The starting design is an antibody Fv that rests mainly through CDR-H2 and CDR-L3 against the helices and an adjoining loop of a bacterial thiamine-binding protein domain-containing protein. All structures and binding outcomes described here come from computational prediction, not measurement.

Target sequence: MLAEFSIIPIGVGSSIGDQLAIALKIVDESGMPYKVNPMGTVVEGEWDNIMNLIKQCRDEVMKKGDRVIISITIDDRKGKQNRIEEKVASVEKRIGKILKK

Starting design: VH: EVQLVQSGAEVKKPGSSVKVSCKASGGDLSRHRMSWVRQAPGQGLEWMGAIYLKLKQINYAQKFQGRVTITADESTSTAYMELSSLRSEDTAVYYCARNLGGSHALAYWGQGTLVTVSS VL: NFMLTQPHSVSESPGKTVTISCTRSSGSIDDNKIQWYQQRPGSAPTTVIYENDERPSGVPDRFSGSIDSSSNSASLTISGLKTEDEADYYCQSYDRRKQNFIFGGGTKLTVL

Predicted structure:
């Protein structure tokens, strides 16, 4: 299963970067496969692992603020392992060139 | 200071199971990955699997998939490793080890539990 | 998973410098951090280097770690060798794709 998520703290002004760093540290320490993008973070895992990871990130961010907006997009395929690299690699195979990553 | 204290040595027959315990003191068992590592006589270190309770993660090395079960009890701060269908090749010292926060280093090790499998 | 390959044994005289290599079979050595463990006979392993080059408190500064991306390897260097450094040494990494810990085969250091 792949999940892309973002956690946007509201009303923290210029300290958004500090709260993003907290969340990304938690993602990295989870040991799960992940990729950081400009608009969010992609994580590979099972449902319970991903949801507990996002909850842990939310809990830590909320210690320093009163409001967050969380966006989550899930690609869940029965009987298939969704891998971060395989989505991009599938496109590269179809077009016959290496894309910028 | 974090300390990991394991259950005592065991002698087992082939085909049986063993369950080794690892009690953590001085820390929160649920907030860190607890690994199990074994070492056969004269051999190297071999990672068996790990549990990370807060994230509901349990991972097993492929070699032990289907024979190893790793659990933990937060109320007693104790992790468990159970290895089934024992063979003579499973004779080893079994260690529990906990990650250092913020890294994949196994910073805290139990004293080891000798499991002898003999007929 | 990838493998980490270490020499089976190394030896050197007291006061000299020894280097123990750890070569990764596939993927980049830079993908995850390397740890080094010391194990004396009859004892549990202890960490001497983590995060490629960090020393835990109490580990002498004559222990150092490094990475060489061109040879796809990590190294543990021990300078000013002492007889108490005689032990087995293991490198370790983490395979994030498989969520597995990977150990090198171990190196026996003899101080002659």
């Amino acid at each position: 299963m792949l999940a892309e998520f973002s956690i946007i703290p509201i009303g923290v002004g210029s300290s958004i970067g500090d709260q993003l760093a907290i969340a990304l540290k938690i993602v990295d320490e989870s040991g799960m496969p992940y990729k950081v993008n400009p608009m969010g973070t992609v994580v590979e895992g099972e449902w319970d692992n991903i949801m507990n990871l996002i909850k842990q990130c939310r809990d830590e961010v909320m210690k320093k603020g009163d409001r967050v907006i969380i966006s989550i997009t899930i690609d869940d395929r029965k009987g298939k392992q969704n891998r971060i690299e395989e989505k991009v690699a599938s496109v590269e195979k179809r077009i016959g060139k290496i894309l910028k990553k | 200071e974090v300390q990991l204290v394991q259950s005592g040595a065991e002698v087992k027959k082939p085909g049986s199971s063993v369950k080794v315990s690892c009690k953590a003191s001085g820390g929160d068992l649920s907030r860190h990955r607890m690994s199990w590592v074994r070492q056969a006589p004269g051999q190297g270190l071999e990672w068996m699997g790990a549990i990370y309770l807060k994230l509901k993660q349990i991972n097993y090395a492929q070699k032990f998939q289907g024979r190893v079960t790793i659990t933990a009890d937060e109320s007693t701060s104790t992790a468990y490793m159970e290895l089934s269908s024992l063979r003579s090749e499973d004779t080893a010292v079994y260690y529990c080890a906990r990650n250092l926060g913020g890294s994949h280093a196994l910073a805290y090790w139990g004293q080891g539990t000798l499991v002898t499998v003999s007929s | 998973n990838f493998m980490l390959t270490q020499p089976h044994s190394v030896s050197e005289s007291p006061g000299k410098t020894v280097t123990i290599s750890c070569t990764r079979s596939s993927g980049s050595i830079d993908d995850n951090k390397i740890q080094w463990y010391q194990q004396r006979p009859g004892s549990a392993p202890t960490t001497v280097i983590y995060e490629n080059d960090e020393r835990p408190s109490g580990v002498p500064d004559r222990f150092s770690g490094s990475i060489d991306s061109s040879s796809n390897s990590a190294s543990l260097t021990i300078s000013g060798l002492k007889t108490e450094d005689e032990a087995d040494y293991y490198c370790q990494s983490y395979d994030r794709r498989k969520q597995n810990f990977i150990f090198g085969g171990g190196t026996k250091l003899t101080v002659l």

Residues are numbered sequentially along each chain, not by an antibody scheme. Heavy-chain Leu55 lies against target Ser30, Leu53 and Gln56, while heavy-chain Arg33 hydrogen-bonds to the backbone of Ser30. Light-chain Tyr94, Arg96 and Gln99 gather around the target loop from Gly31 to Pro33.

What does heavy-chain R33N/light-chain R96L do to the starting design?

Result: Computed binding goes down sharply. In the parent sequence, light-chain Arg96 forms a salt bridge with target Asp28, hydrogen-bonds to the backbones of Asp28 and Met32, and lies along Gly31 to Tyr34. Leucine cannot supply those polar contacts, and heavy-chain Asn33 may be too short to reach target Ser30. The variant has no reliable pose, and the loss cannot be assigned to either mutation alone.

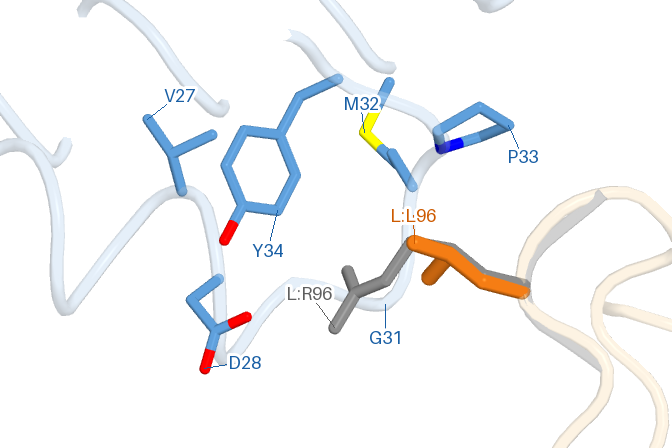
Light-chain R96L is overlaid on the parent pose near target Asp28 and Met32, with the old side chain gray, the new one orange and target residues blue. Only one of the repeated predictions is pictured each time, with dashes for its possible hydrogen bonds; only those that persist from model to model count as bonds in the text.

How does light-chain Q99V fare?

Result: It is expected to be a much weaker binder. Gln99 rests against target Met32 and Pro33. Short, branched valine may fail to reach them, although the variant's placement is too uncertain to show this.

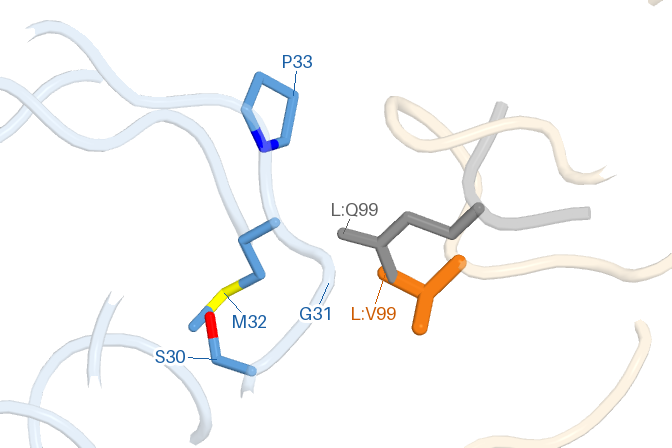
Light-chain Q99V is shown beside target Met32 and Pro33.

What is the effect of heavy-chain Q57L?

Result: Predicted affinity falls. Gln57 touches both nonpolar Met32 and polar Asn49 on the target, a mixed setting that may suit an amide better than a hydrocarbon. No dependable pose emerges for the variant.

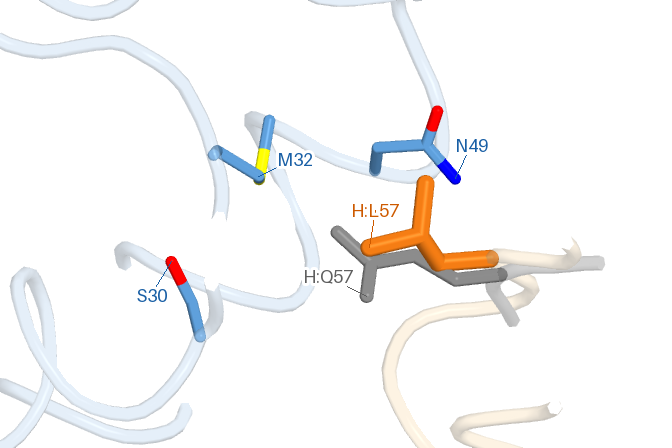
Heavy-chain Q57L is shown with target Ser30, Met32 and Asn49.

What happens with heavy-chain G101D/light-chain Q99M?

Result: The pair gives a predicted gain and becomes the parent sequence. Light-chain Met99 keeps the contact with target Met32 but not Pro33, and neither glycine nor aspartate at heavy-chain 101 touches the target steadily. Heavy-chain Lys56 and Gln57 lose contacts with target Asn49. Hydrophobic contact between the methionines may help, but neither mutation is tested alone.

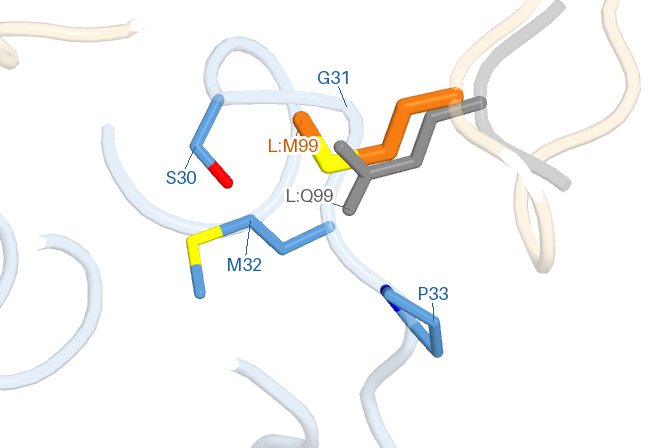
Light-chain Q99M appears beside target Ser30 to Pro33.

How does heavy-chain L55Q/K56Y compare with this new parent?

Result: Predicted affinity is far lower. In the parent, Leu55 sits against target Ser30, Leu53 and Gln56, and Lys56 against target Asn52. The variant makes the first position polar and the second bulky, and it cannot be placed with confidence. Either change could be responsible.

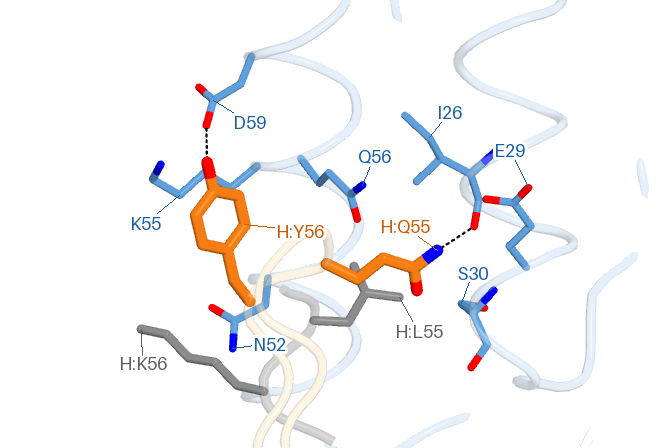
Heavy-chain L55Q/K56Y is drawn with target Ser30, Asn52 and Gln56.

What about heavy-chain L55Q alone?

Result: This mutation is enough for a large predicted loss, again without a trustworthy pose. Glutamine is close to leucine in size, which suggests that the patch around target Leu53 needs a hydrophobic partner. The effect of K56Y by itself remains unknown.

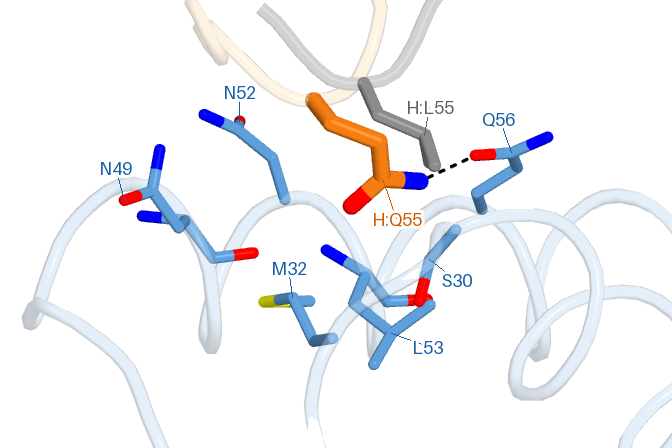
Heavy-chain L55Q is shown among target Ser30, Leu53 and Gln56.

What does heavy-chain R33S/G102N do?

Result: Computed binding drops steeply. Serine is probably too short to replace the hydrogen bond from Arg33 to the target Ser30 backbone. Gly102 only grazes target Glu29, but a side chain there could strain CDR-H3. The pose is unresolved, and although both variants lacking Arg33 fare badly, each carries a second mutation.

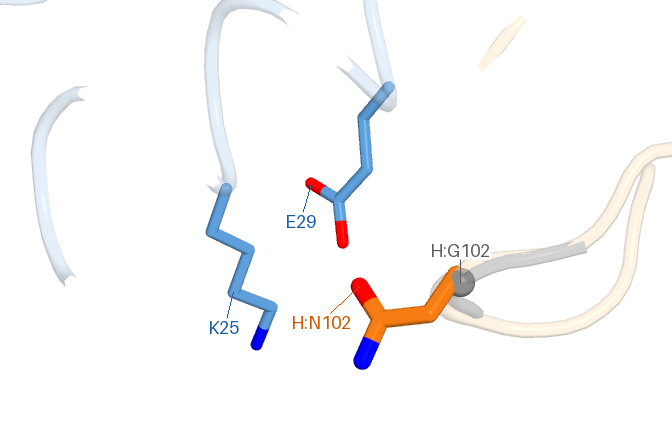
Heavy-chain G102N is overlaid on the parent pose near target Lys25 and Glu29.

How does light-chain R96K, which keeps the positive charge, fare?

Result: The variant is expected to be a weaker binder. Lys96 touches only target Pro33, giving up arginine's salt bridge to Asp28 and its backbone hydrogen bonds. The pose shifts: heavy-chain Lys54 and Leu55 leave target Gln56 and meet Glu29. Charge alone seems insufficient, probably because arginine's flat guanidinium group can donate hydrogen bonds across a wider span.

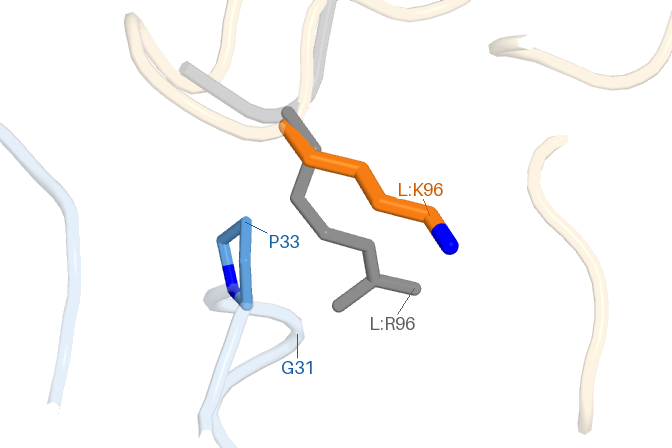
Light-chain R96K is shown near target Gly31 and Pro33, with the parent overlaid on the variant's pose.

What follows from heavy-chain Q57H?

Result: Predicted affinity is lower. In the current parent, Gln57 hydrogen-bonds to the backbone of target Ser30. Histidine is also polar, but its rigid ring may not match glutamine's reach. There is no reliable pose to check this against.

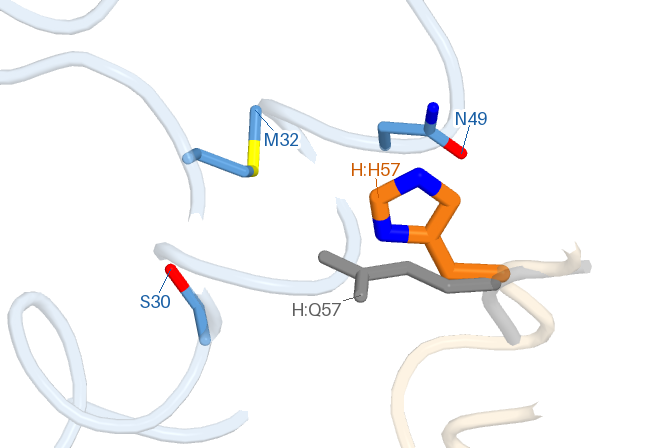
Heavy-chain Q57H appears with target Ser30, Met32 and Asn49.

What happens with light-chain M99K?

Result: There is a large predicted loss, and the variant finds no well-defined position. Met99 lies against target Met32, where lysine would bring a charge to a nonpolar surface. Together with the valine result, this suggests that the position needs both length and neutrality, which glutamine and methionine share.

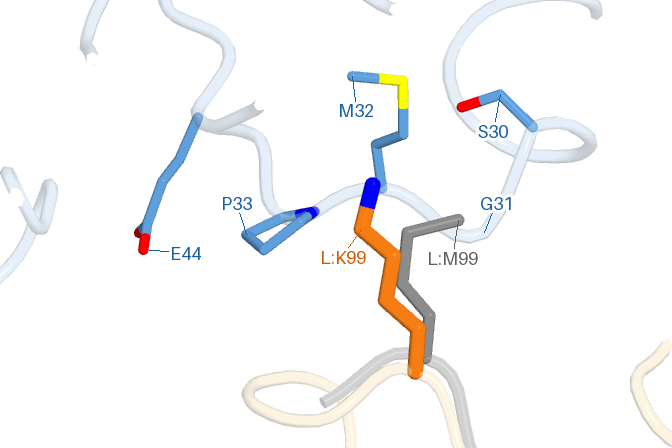
Light-chain M99K is overlaid on the parent pose beside target Met32, Pro33 and Glu44.

How does heavy-chain K56N compare?

Result: Computed binding is essentially unchanged, and the parent keeps Lys56. Lysine leans on target Asn52, whereas asparagine only brushes Asn49 and Asn52. Heavy-chain Lys54 gains a salt bridge to target Glu29, so the diminished contact may be either unimportant or compensated.

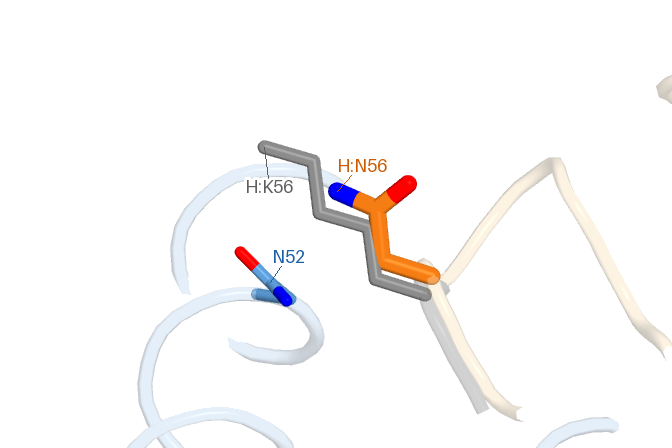
Heavy-chain K56N is shown next to target Asn52.

What is the effect of heavy-chain K54Y?

Result: Predicted affinity rises sharply, and the mutation joins the parent sequence. Lys54 touches only target Gln56, while Tyr54 lies against both Gln56 and Asn52 and makes a backbone hydrogen bond to Asn52. Nearby, heavy-chain Tyr52 gains a hydrogen bond to target Gln56, and heavy-chain Leu55 trades Gln56 for Asn49 and Asn52, though heavy-chain Gln57 loses its bond to target Ser30. The broad aromatic ring probably covers this helix face better than a flexible lysine.

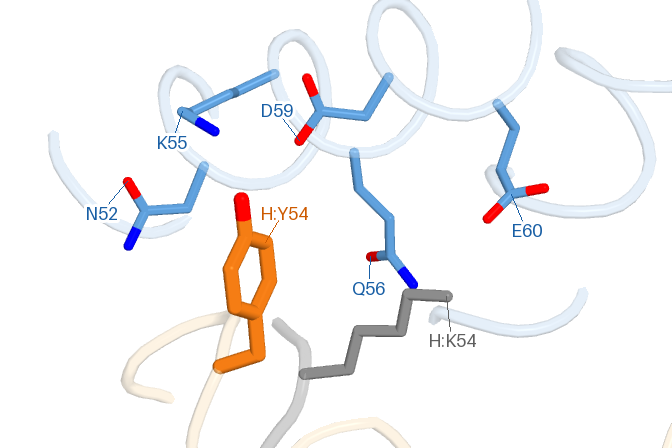
Heavy-chain K54Y is drawn with target Asn52, Gln56 and Glu60.

What does heavy-chain Y54V do at the same position?

Result: Computed binding goes down. Valine still touches target Gln56 but loses the contacts with Asn52, and the hydrogen bond from heavy-chain Tyr52 disappears. A new salt bridge between heavy-chain Arg31 and target Glu60 does not make up the difference. A small hydrophobic side chain appears to cover too little of the helix.

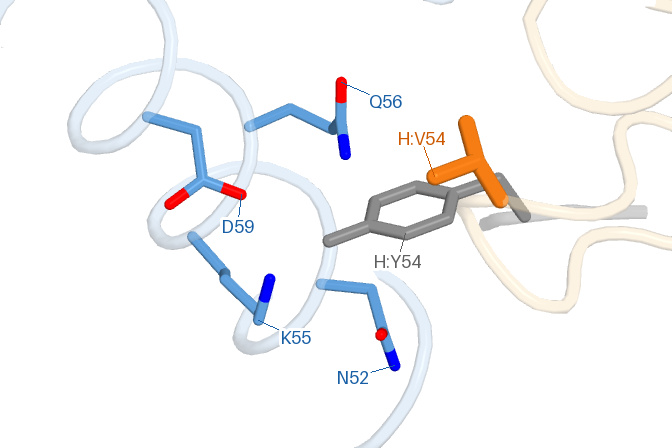
Heavy-chain Y54V is shown near target Asn52 and Gln56.

How does heavy-chain H104F fare?

Result: It is expected to be a stronger binder and is carried forward. His104 only skims target Asp28, Glu29 and Gly31, whereas Phe104 settles against Glu29 and Gly31. Glycine leaves the target backbone exposed, which may suit a flat, nonpolar ring. Heavy-chain Arg33 adds a hydrogen bond to the target Glu29 backbone, and heavy-chain Tyr54 leaves target Asn52 to touch Ile26 and hydrogen-bond to Glu60, so the benefit may not be entirely local.

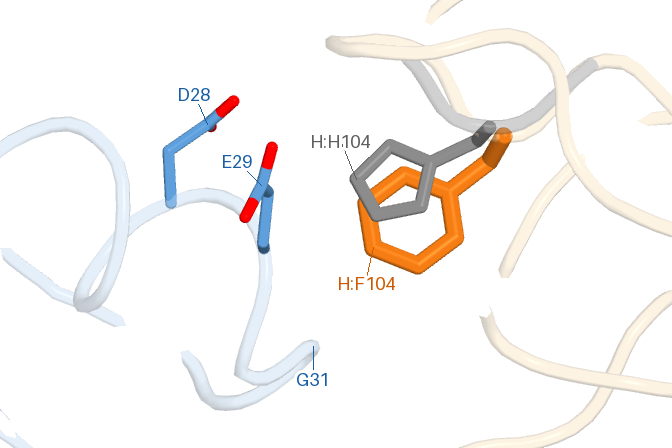
Heavy-chain H104F appears beside target Asp28, Glu29 and Gly31.

What happens with heavy-chain Y54P?

Result: The mutation brings a predicted loss. Tyr54 now spans target Ile26, Gln56 and Glu60, while proline makes only glancing contact with Gln56 and has no hydroxyl to offer Glu60. A salt bridge between heavy-chain Asp101 and target Lys25 also disappears. As with valine, reduced coverage of the helix is a likely cause.

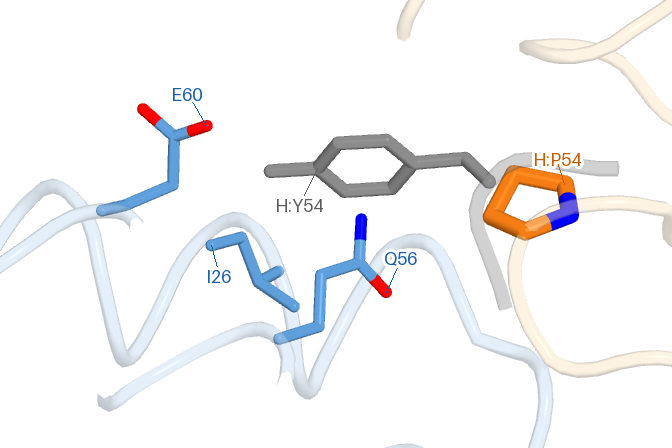
Heavy-chain Y54P is shown with target Ile26, Gln56 and Glu60.

What does heavy-chain Q57L do in the current parent sequence?

Result: Predicted affinity falls, as it does in the starting design. Leucine touches target Met32 and Asn49 but cannot make glutamine's hydrogen bond to the Ser30 backbone. Heavy-chain Tyr54 also loses its contact with target Ile26 and its bond to Glu60, although heavy-chain Leu55 regains target Leu53. Across these backgrounds, a flexible amide seems to suit position 57 best.

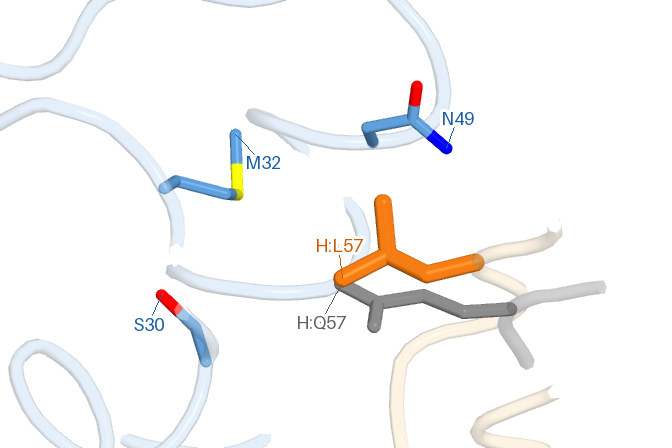
Heavy-chain Q57L is drawn beside target Ser30, Met32 and Asn49.

The highest-ranked variant carries heavy-chain K54Y/G101D/H104F and light-chain Q99M. Its interface is confidently modelled, and its predicted affinity is far higher than that of the starting design.

Final design: VH: EVQLVQSGAEVKKPGSSVKVSCKASGGDLSRHRMSWVRQAPGQGLEWMGAIYLYLKQINYAQKFQGRVTITADESTSTAYMELSSLRSEDTAVYYCARNLDGSFALAYWGQGTLVTVSS VL: NFMLTQPHSVSESPGKTVTISCTRSSGSIDDNKIQWYQQRPGSAPTTVIYENDERPSGVPDRFSGSIDSSSNSASLTISGLKTEDEADYYCQSYDRRKMNFIFGGGTKLTVL

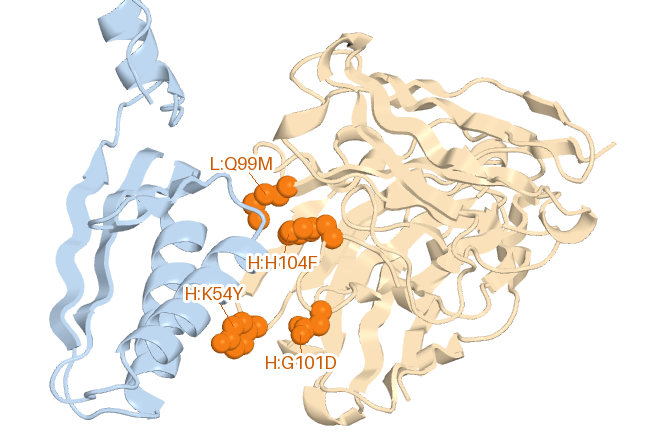
The final complex shows the target in pale blue and the binder in pale orange, with side chains that differ from the start as orange spheres.

What does this target want from a binder?

The predictions favor hydrogen bonds to the exposed target backbone from Asp28 to Met32, supplied by light-chain Arg96 and Tyr94 and heavy-chain Arg33 and Gln57. Single mutations support Arg96, which also pairs with target Asp28, and Gln57. The case for Arg33 rests on double mutations, and Tyr94 is untested. Around the same stretch, they favor a nonpolar ring at heavy-chain 104 and a long, uncharged side chain at light-chain 99.

Against the target helices, the predictions favor tyrosine at heavy-chain 54 and hydrophobic leucine at 55, while 56 tolerates asparagine. Heavy-chain Asp101 pairs with target Lys25 but sits near the like charge of Glu29, and its own contribution is unknown. The changes to avoid, by these predictions, are small side chains at heavy-chain 54, a polar one at 55, leucine or histidine at 57, lysine at light-chain 96, and valine or lysine at light-chain 99.